Target: LysR substrate-binding domain-containing protein, from Betaproteobacteria. Sequence: MRGCDVEPLGAMRYRCVASPQFRARWFVKGMTRAVVRQAPAVVFARKDRLQSDFLLKHFGVPEDGFPRHYVPASDPYMQAIVLGLGWGMLPELQMRDMRERGMVVDLAPTRPVDVALYWHAWKVQSPRMERLSRTLVTQARQLLKGGRA

Starting antibody Fv, heavy chain (HC) then light chain (LC), each numbered sequentially from 1: VH: QVHLVQSGSELKKPGASVKVSCKASGYTSTLPQVKWVRQAPGQGLEWMGWINTILGTPAYAQGFTGRFVFSLDTSVDTAFLEISSLKTEDTGIYYCATIVSNKPSPAGRGQKYMEVWGRGTLVTVSS VL: QSVLTQPPSASGTPGQSVNISCSGSSSIIDGYDVYWYQQLPGTAPKLLIYRNDNRESGVPDRFSGSKSDTSASLAISGLRSEDEADYYCATQDGFLNEWLFGGGTKLTVL

The predicted pose of the binder on its target:
């Protein structure tokens, strides 16, 4: 973005999750190439590559090689996973709360996906806007993987 | 505020059954899930499993898949633990617990984790 | 089955600091979160620390949690006689969908 400075915040950690009943139906013996080609995924948007990149990397499944539902709104996306429409990728910060409530389980504990996040700020800012930006960057770094110095 | 009220102490003989109740009251009237934890006399806390309305079926820890049955009656916001064919080693305090919050967190982004426990139900199994 | 190991006892005098350790595999301690419970004599457990280092509402700031790859610690500073209790660490194995408790540590305040 022209006219902006870019500052790294750290990484958002995502995990593969499903409802307990979805796992019991599809992943009794874990995630395998055969099963992930049949078990539907819940994908946020057509340009979201979290599931397709994960399946290609770990199972060699091509981008069009697995069934999926597109649910392009945050709360319906979470609800679809919790209600067992499919497995999905959730931020670990959100997965914690849902896991603690018994709503989801981690399908691949050794295979998190870290997505780097960046703050984009206009190069010319008021002092008030600069203080707000500093506060937001500091708070984000406290929550994100590798964001704390 | 959510409170969990458990049924009173039980004295049973081996071979009998017992049904412990855990009733929710307070801010939310719906019981989304209930954890069950056992504590034998002089011993530590032992995870038994849980039940929730979304799953529709209970989940039991290994070692609790036989004589132990969790159930939920959402019409009265009450969870139940039934133990059949009681043994003397079933003697202990049975706790229920649930997670509550002041508001639902749509993002689930490390918001408050508030856990409420019942006072426990002592079950004594003695000949 | 995974095991969380705590020392069976700990002690201190009023005003001192004490640490209670909780050891386990990195797949549980590092991979998921650690929770700490206080159980006063004759009472139900009370959550003190959730998600490694967050204090539950109403818990004094002299209680704090931390963890590394295979170990977690509950620190109590400014020890008081009312802190005499049993302390349990716990973790949730998010893959097995199970909670695990440590064996507990009896804290004595002398």

Every structure and every verdict on binding below was computed, a judgment of how good the interface looks to a model, and nothing has been tested at the bench.

## Variant 1: HC N52K and LC Y32F

Two edits were made to the starting design, the first baseline: HC N52K in the binding loop CDR-H2, and LC Y32F in CDR-L1. The pair is much less likely to bind, by the model. In the baseline, HC N52 only grazed the target's R101 and G102, while LC Y32 packed against R99 and D106 and hydrogen-bonded to D106. The model settled on no trustworthy arrangement for the variant, so its new contacts cannot be read. One plausible cause is that lysine put a positive charge near the target's R101. The baseline stayed as it was.

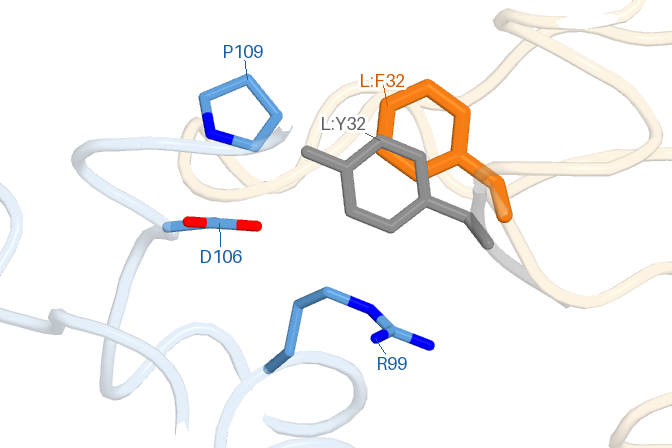
LC Y32F laid onto the earlier design's pose, with the old side chain in gray, the new one in orange and the target's R99, D106 and P109 in blue. Dashes in these pictures mark polar contacts in a single prediction; the text goes by what most predictions agree on, which may be fewer bonds.

## Variant 2: HC A107S and LC Y32M

The edits were HC A107S in CDR-H3 and LC Y32M in CDR-L1. The variant is expected to bind about as well as the baseline. HC A107 had no steady contact, and S107 merely brushed the target's Q94. LC M32 lost everything Y32 had held, both the packing on R99 and D106 and the hydrogen bond to D106. Nearby, LC Y35 gained a hydrogen bond to R99, and LC F95 moved off P109 and onto R23 and G30. Those gains may have offset the loss. The baseline was kept.

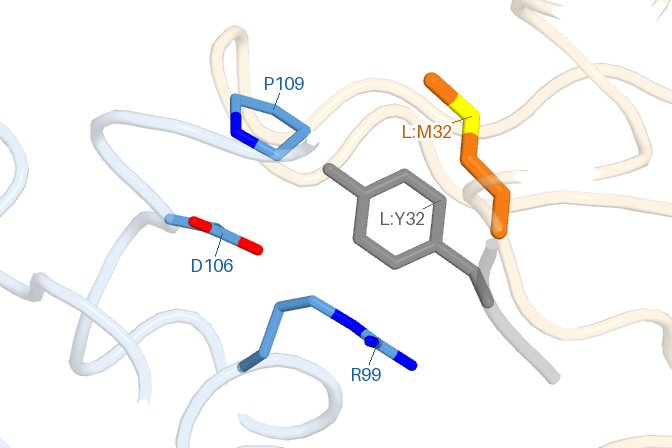
LC Y32M, drawn with the target's R99, D106 and P109.

## Variant 3: HC W50H and LC F95K

Here the edits were HC W50H in CDR-H2 and LC F95K in CDR-L3. Together they are expected to hurt binding badly. HC W50 had packed its broad ring system against the target's E100, R101 and G102. LC F95 had packed on P109, and its backbone had hydrogen-bonded to R23. With both changed, no dependable pose emerged. Lysine probably suits position 95 poorly because its positive charge would sit near the target's R23, but the two edits were never separated. The baseline did not change.

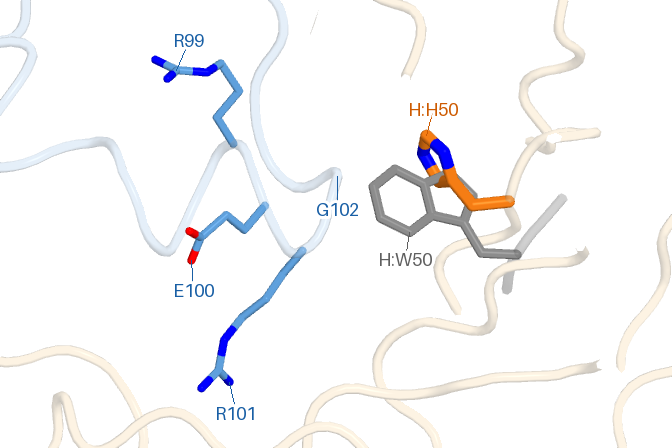
HC W50H, drawn with the target's R99, E100, R101 and G102.

## Variant 4: HC T57V and LC G94S

The edits were HC T57V in CDR-H2 and LC G94S in CDR-L3. This variant is more likely to bind, by the model, and it became the new baseline, carrying both edits forward. HC position 57 had no steady contact before or after. LC S94 kept the backbone-to-backbone hydrogen bond that G94 had made with the target's D106, presumably because serine is small enough to fit there. Elsewhere, HC S101 gained a hydrogen bond to R101, LC Y35 gained one to R99, and LC F95 packed on R23, while LC Y32 lost its hydrogen bond to D106. Which edit brought the improvement is unknown.

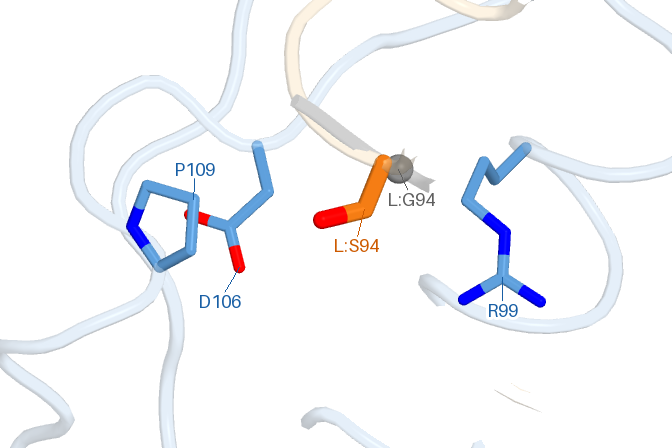
LC G94S, drawn with the target's R99, D106 and P109.

## Variant 5: HC Y113F and LC Y35K

Next came HC Y113F in CDR-H3 and LC Y35K in CDR-L1. The variant is predicted to bind far worse. In the baseline both tyrosines packed on the target's E100, and LC Y35 also hydrogen-bonded to R99 and E100. The model gave no reliable pose for the edited pair. HC Y113F removes only a hydroxyl, whereas LC Y35K removes a whole aromatic ring, which lysine's flexible chain probably cannot replace against E100. That makes the light-chain edit a suspect, not a proven culprit. The baseline stood.

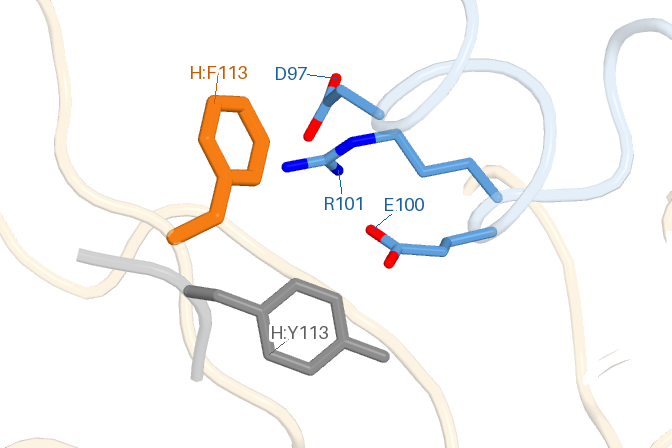
HC Y113F laid onto the earlier design's pose, with the target's D97, E100 and R101.

## Variant 6: HC I54V and LC Q92L

The edits were HC I54V in CDR-H2 and LC Q92L in CDR-L3. They are expected to hurt, though not drastically. HC V54 still packed on the target's M103, as I54 had. LC Q92 had packed on R99 and hydrogen-bonded to both its side chain and its backbone. L92 packed on R99 and E100 but made neither hydrogen bond, as expected of a purely nonpolar side chain. LC Y35 also lost its hydrogen bond to R99, and LC F95 its packing on R23. New packing by HC L55 on P20 and LC S94 on R99 did not make up for this. The baseline was retained.

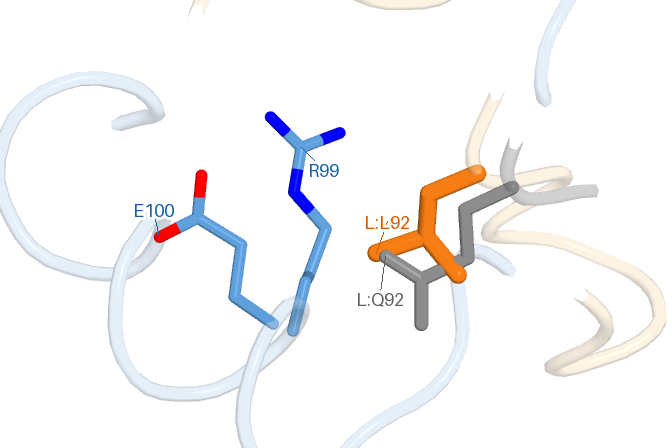
LC Q92L, drawn with the target's R99 and E100.

## Variant 7: LC R51F and LC S94Q

Both edits fell in the light chain: R51F in CDR-L2 and S94Q in CDR-L3. The model rates this variant much less likely to bind. LC R51 had formed salt bridges with the target's D97 and E100 and packed on R96 and E100. LC S94 had its backbone hydrogen bond with D106. No credible pose came back, so what replaced these contacts is unknown. Phenylalanine carries no charge, so the salt bridges at position 51 could not survive, a likely part of the damage. How much Q94 added is unclear. Neither edit was carried forward.

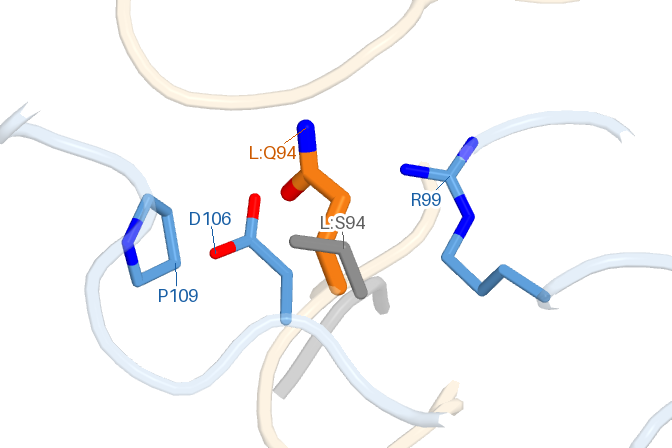
LC S94Q, drawn with the target's R99, D106 and P109.

## Variant 8: LC Y35N and LC N97D

This variant combined LC Y35N in CDR-L1 with LC N97D in CDR-L3. It is predicted to bind far worse. LC Y35 had packed on the target's E100 and hydrogen-bonded to R99 and E100, while LC N97 had packed on V105. Again the model could not place the binder with any assurance. Asparagine is polar but has no aromatic ring, so it probably could not cover E100 as tyrosine did. The effect of a negative charge at position 97 cannot be told apart from that. The baseline was unchanged.

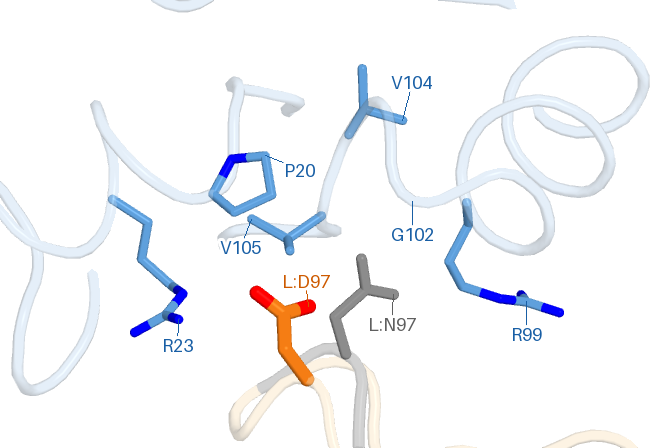
LC N97D laid onto the earlier design's pose, with the target's P20, R23, R99, G102, V104 and V105.

## Variant 9: LC S94D and LC N97I

The edits, both in CDR-L3, were LC S94D and LC N97I. The variant is less likely to bind, by the model. LC D94 formed a salt bridge with the target's R99, packed on R99 and V105, and hydrogen-bonded to the backbone of D106. LC I97 packed on P20 where N97 had packed on V105. LC Y32 also packed on R99, and the backbone of LC Q92 hydrogen-bonded to it. Yet LC D33 lost its own salt bridge with R99, and two heavy-chain hydrogen bonds vanished: N52 to the backbone of G102, and S101 to R101. The new acid may simply have traded one salt bridge for another. The baseline held.

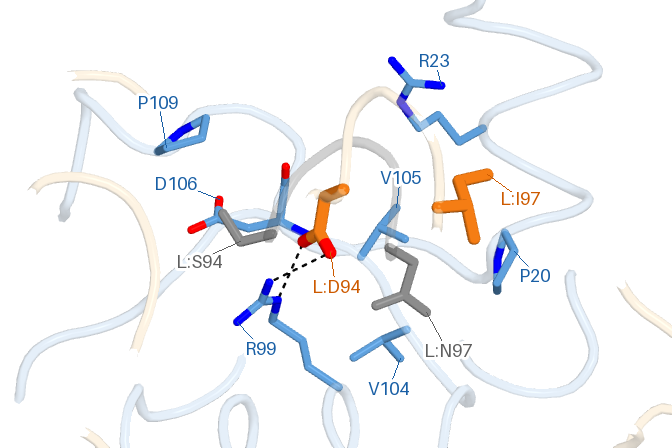
LC S94D and LC N97I, drawn with the target's P20, R23, R99, V104, V105, D106 and P109.

## Variant 10: HC W50L and LC Q92W

HC W50L in CDR-H2 was paired with LC Q92W in CDR-L3. The outcome is a large predicted loss. HC L50 still packed on the target's G102, as W50 did in this baseline. LC W92 still packed on R99 but made neither of the hydrogen bonds Q92 had made to that residue. LC Y35 lost its hydrogen bond to R99, and LC F95 its packing on R23 and G30. The bulk of tryptophan may have disturbed these neighbors, though HC W50L could also have contributed. Both edits were dropped.

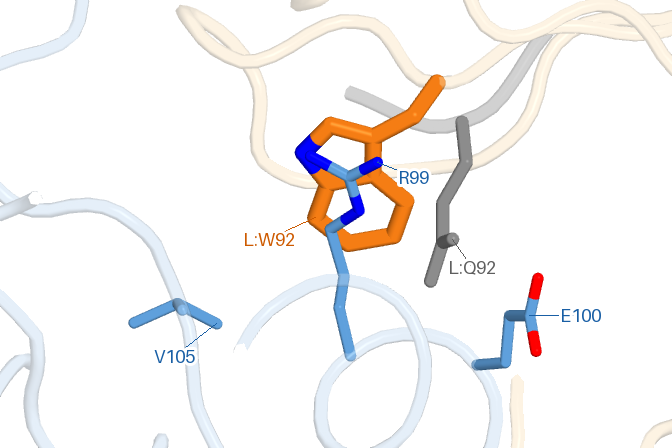
LC Q92W, drawn with the target's R99, E100 and V105.

## Variant 11: HC S101D and LC F95H

The edits were HC S101D in CDR-H3 and LC F95H in CDR-L3. This pairing is expected to bind worse than the baseline. HC S101 had hydrogen-bonded to the target's R101, but D101 made only marginal contact with it, despite the opposite charge. LC F95 had packed on R23, G30 and L107. H95 kept the backbone hydrogen bond to R23, added a side-chain one to the backbone of D106, and packed on L107 and P109. Histidine is more polar than phenylalanine and probably suits this partly greasy surface less well. The baseline remained in place.

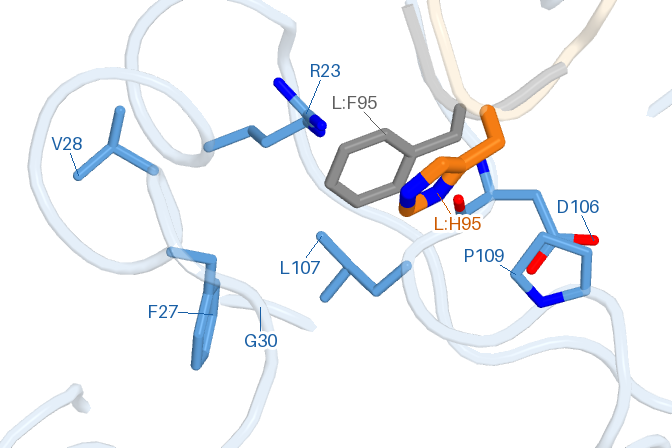
LC F95H, drawn with the target's R23, F27, V28, G30, D106, L107 and P109.

## Variant 12: HC K35R and LC S94E

HC K35R, in CDR-H1, and LC S94E, in CDR-L3, were tried together. The model predicts much worse binding. HC R35 hydrogen-bonded to the backbone of the target's E100, which K35 had scarcely met. LC E94 formed a salt bridge with R99 and packed on R99 and P109, but it also sat close to D106, another negative charge. LC D33 lost its salt bridge with R99, LC Y35 its hydrogen bond to R99, and HC N52 its hydrogen bond to the backbone of G102. Repulsion between E94 and D106 is a likely contributor. The baseline was not replaced.

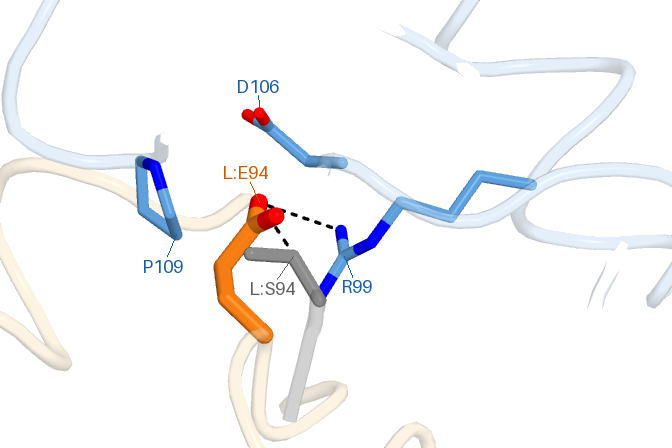
LC S94E, drawn with the target's R99, D106 and P109.

## Variant 13: HC S101I and LC Y32N

The edits were HC S101I in CDR-H3 and LC Y32N in CDR-L1. The variant is predicted to bind better, and both edits passed into a new baseline. HC S101 had hydrogen-bonded to the target's R101. I101 gave that up and packed on D97 and R101 instead, perhaps a gain because its larger side chain can cover more of the arginine. LC position 32 had no steady contact before the edit and none after, so the contacts show no role for N32. That does not rule one out.

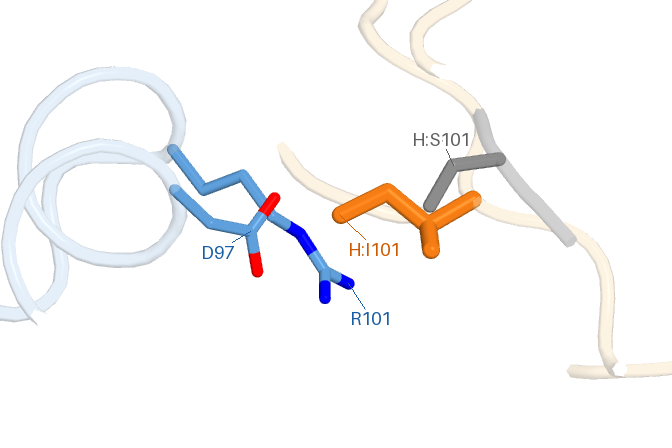
HC S101I, drawn with the target's D97 and R101.

## Variant 14: HC P32Y and LC N97G

HC P32Y in CDR-H1 was joined by LC N97G in CDR-L3. This variant is expected to bind better, and it took over as the baseline with both edits. The contacts do not explain why. HC P32 had lightly touched the target's R101, and Y32 made no steady contact. LC N97 had hydrogen-bonded to the backbone of V104 and packed on V105, whereas G97, with no side chain to speak of, only skimmed V105. The interface lost contacts, yet the prediction improved.

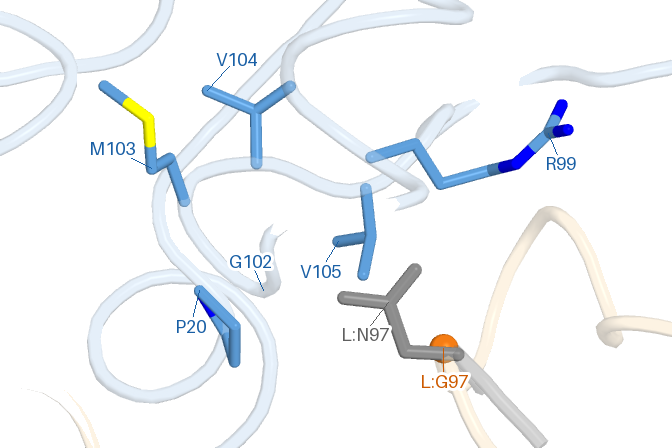
LC N97G, drawn with the target's P20, R99, G102, M103, V104 and V105.

## Variant 15: HC I54V and HC I101L

Two heavy-chain edits were made: I54V in CDR-H2 and I101L in CDR-H3. By the model, the variant is no more and no less likely to bind than the baseline. HC I54 had packed on the target's V82 and M103, and V54 packed on V82 and L83. HC L101 stayed on R101, just as I101 had. All of these side chains are nonpolar and similar in size, which probably explains the small effect. The baseline kept both isoleucines.

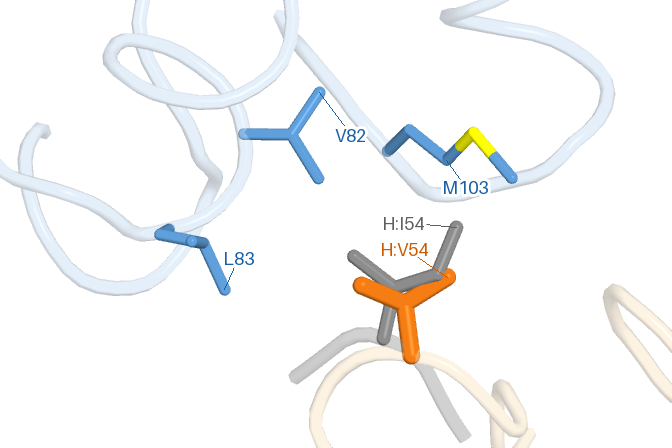
HC I54V, drawn with the target's V82, L83 and M103.

## Variant 16: LC R51H and LC Q92K

The edits were LC R51H in CDR-L2 and LC Q92K in CDR-L3. The pair is predicted to bind far worse, and the binder took up a different pose on the target. LC R51 had made salt bridges with the target's D97 and E100, but H51 only packed on E100. LC Q92 had packed on R99 and hydrogen-bonded to its side chain and backbone, while K92 hydrogen-bonded to the backbone of R101. Lysine's positive charge is probably unwelcome on a surface so rich in arginine. The baseline was left alone.

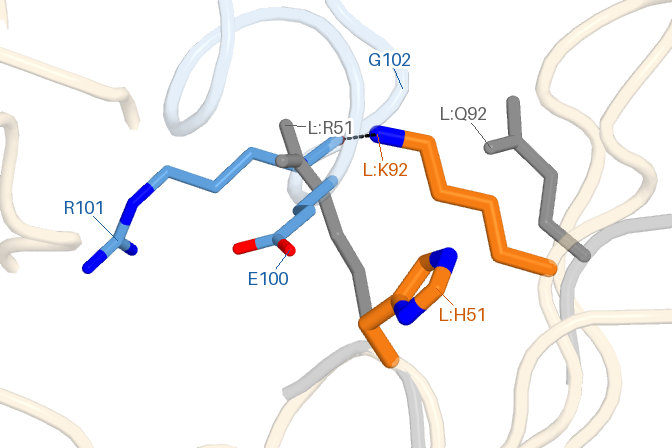
LC R51H and LC Q92K, with the old binder laid onto the new pose and the target's E100, R101 and G102.

## The best design

Variant 14 ended as the overall best, and it is predicted to bind far better than the starting design. It carries HC P32Y, T57V and S101I, and LC Y32N, G94S and N97G. Sequence: VH: QVHLVQSGSELKKPGASVKVSCKASGYTSTLYQVKWVRQAPGQGLEWMGWINTILGVPAYAQGFTGRFVFSLDTSVDTAFLEISSLKTEDTGIYYCATIVINKPSPAGRGQKYMEVWGRGTLVTVSS VL: QSVLTQPPSASGTPGQSVNISCSGSSSIIDGNDVYWYQQLPGTAPKLLIYRNDNRESGVPDRFSGSKSDTSASLAISGLRSEDEADYYCATQDSFLGEWLFGGGTKLTVL

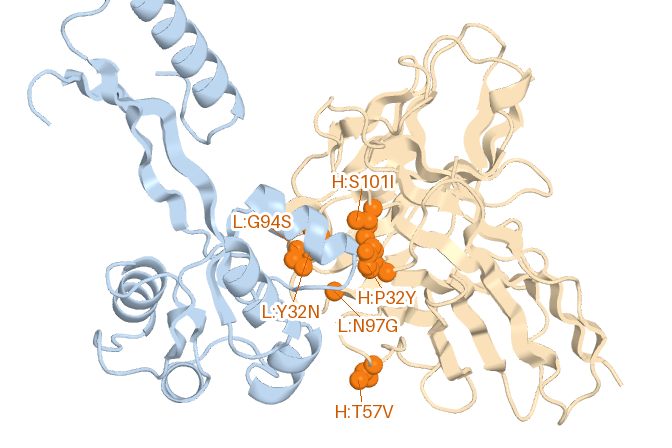
The whole final complex, with the target in pale blue, the binder in pale orange and the side chains that differ from the start as orange spheres.

## What this target wants from a binder

The center of the site is a charged helix running through the target's R96, D97, R99, E100 and R101, and the predictions favor a binder that answers each charge. LC D33 pairs with R96 and R99, and LC R51 with D97 and E100. Both replacements for R51, phenylalanine and histidine, came with large predicted losses, though always beside another edit.

LC Y35 and LC Q92 seem best left alone. Position 35 appears to want an aromatic ring that can also hydrogen-bond, and position 92 a modest polar side chain that can hold R99. Leucine, tryptophan and lysine at 92 all coincided with worse predictions, as did lysine and asparagine at 35, but none was tested by itself.

LC 94 favors something small beside D106. Serine arrived with an improvement, while glutamine, aspartate and glutamate all came with losses, even where the acids gained a salt bridge to R99. LC 95 favors phenylalanine over lysine or histidine, and HC 50 favors tryptophan over histidine or leucine, with the same caution about paired edits.

HC 101, facing R101, favors a nonpolar side chain: isoleucine came with a gain, leucine matched it, and aspartate came with a loss. HC 54 tolerates valine in place of isoleucine. LC 32 looks forgiving, since methionine was neutral and asparagine arrived with a gain. LC 97 did better with glycine than with aspartate or isoleucine, for reasons the contacts do not show.

Above all, the predictions advise against adding charge without checking its neighbors, because on this surface an attractive partner often sits beside a repulsive one.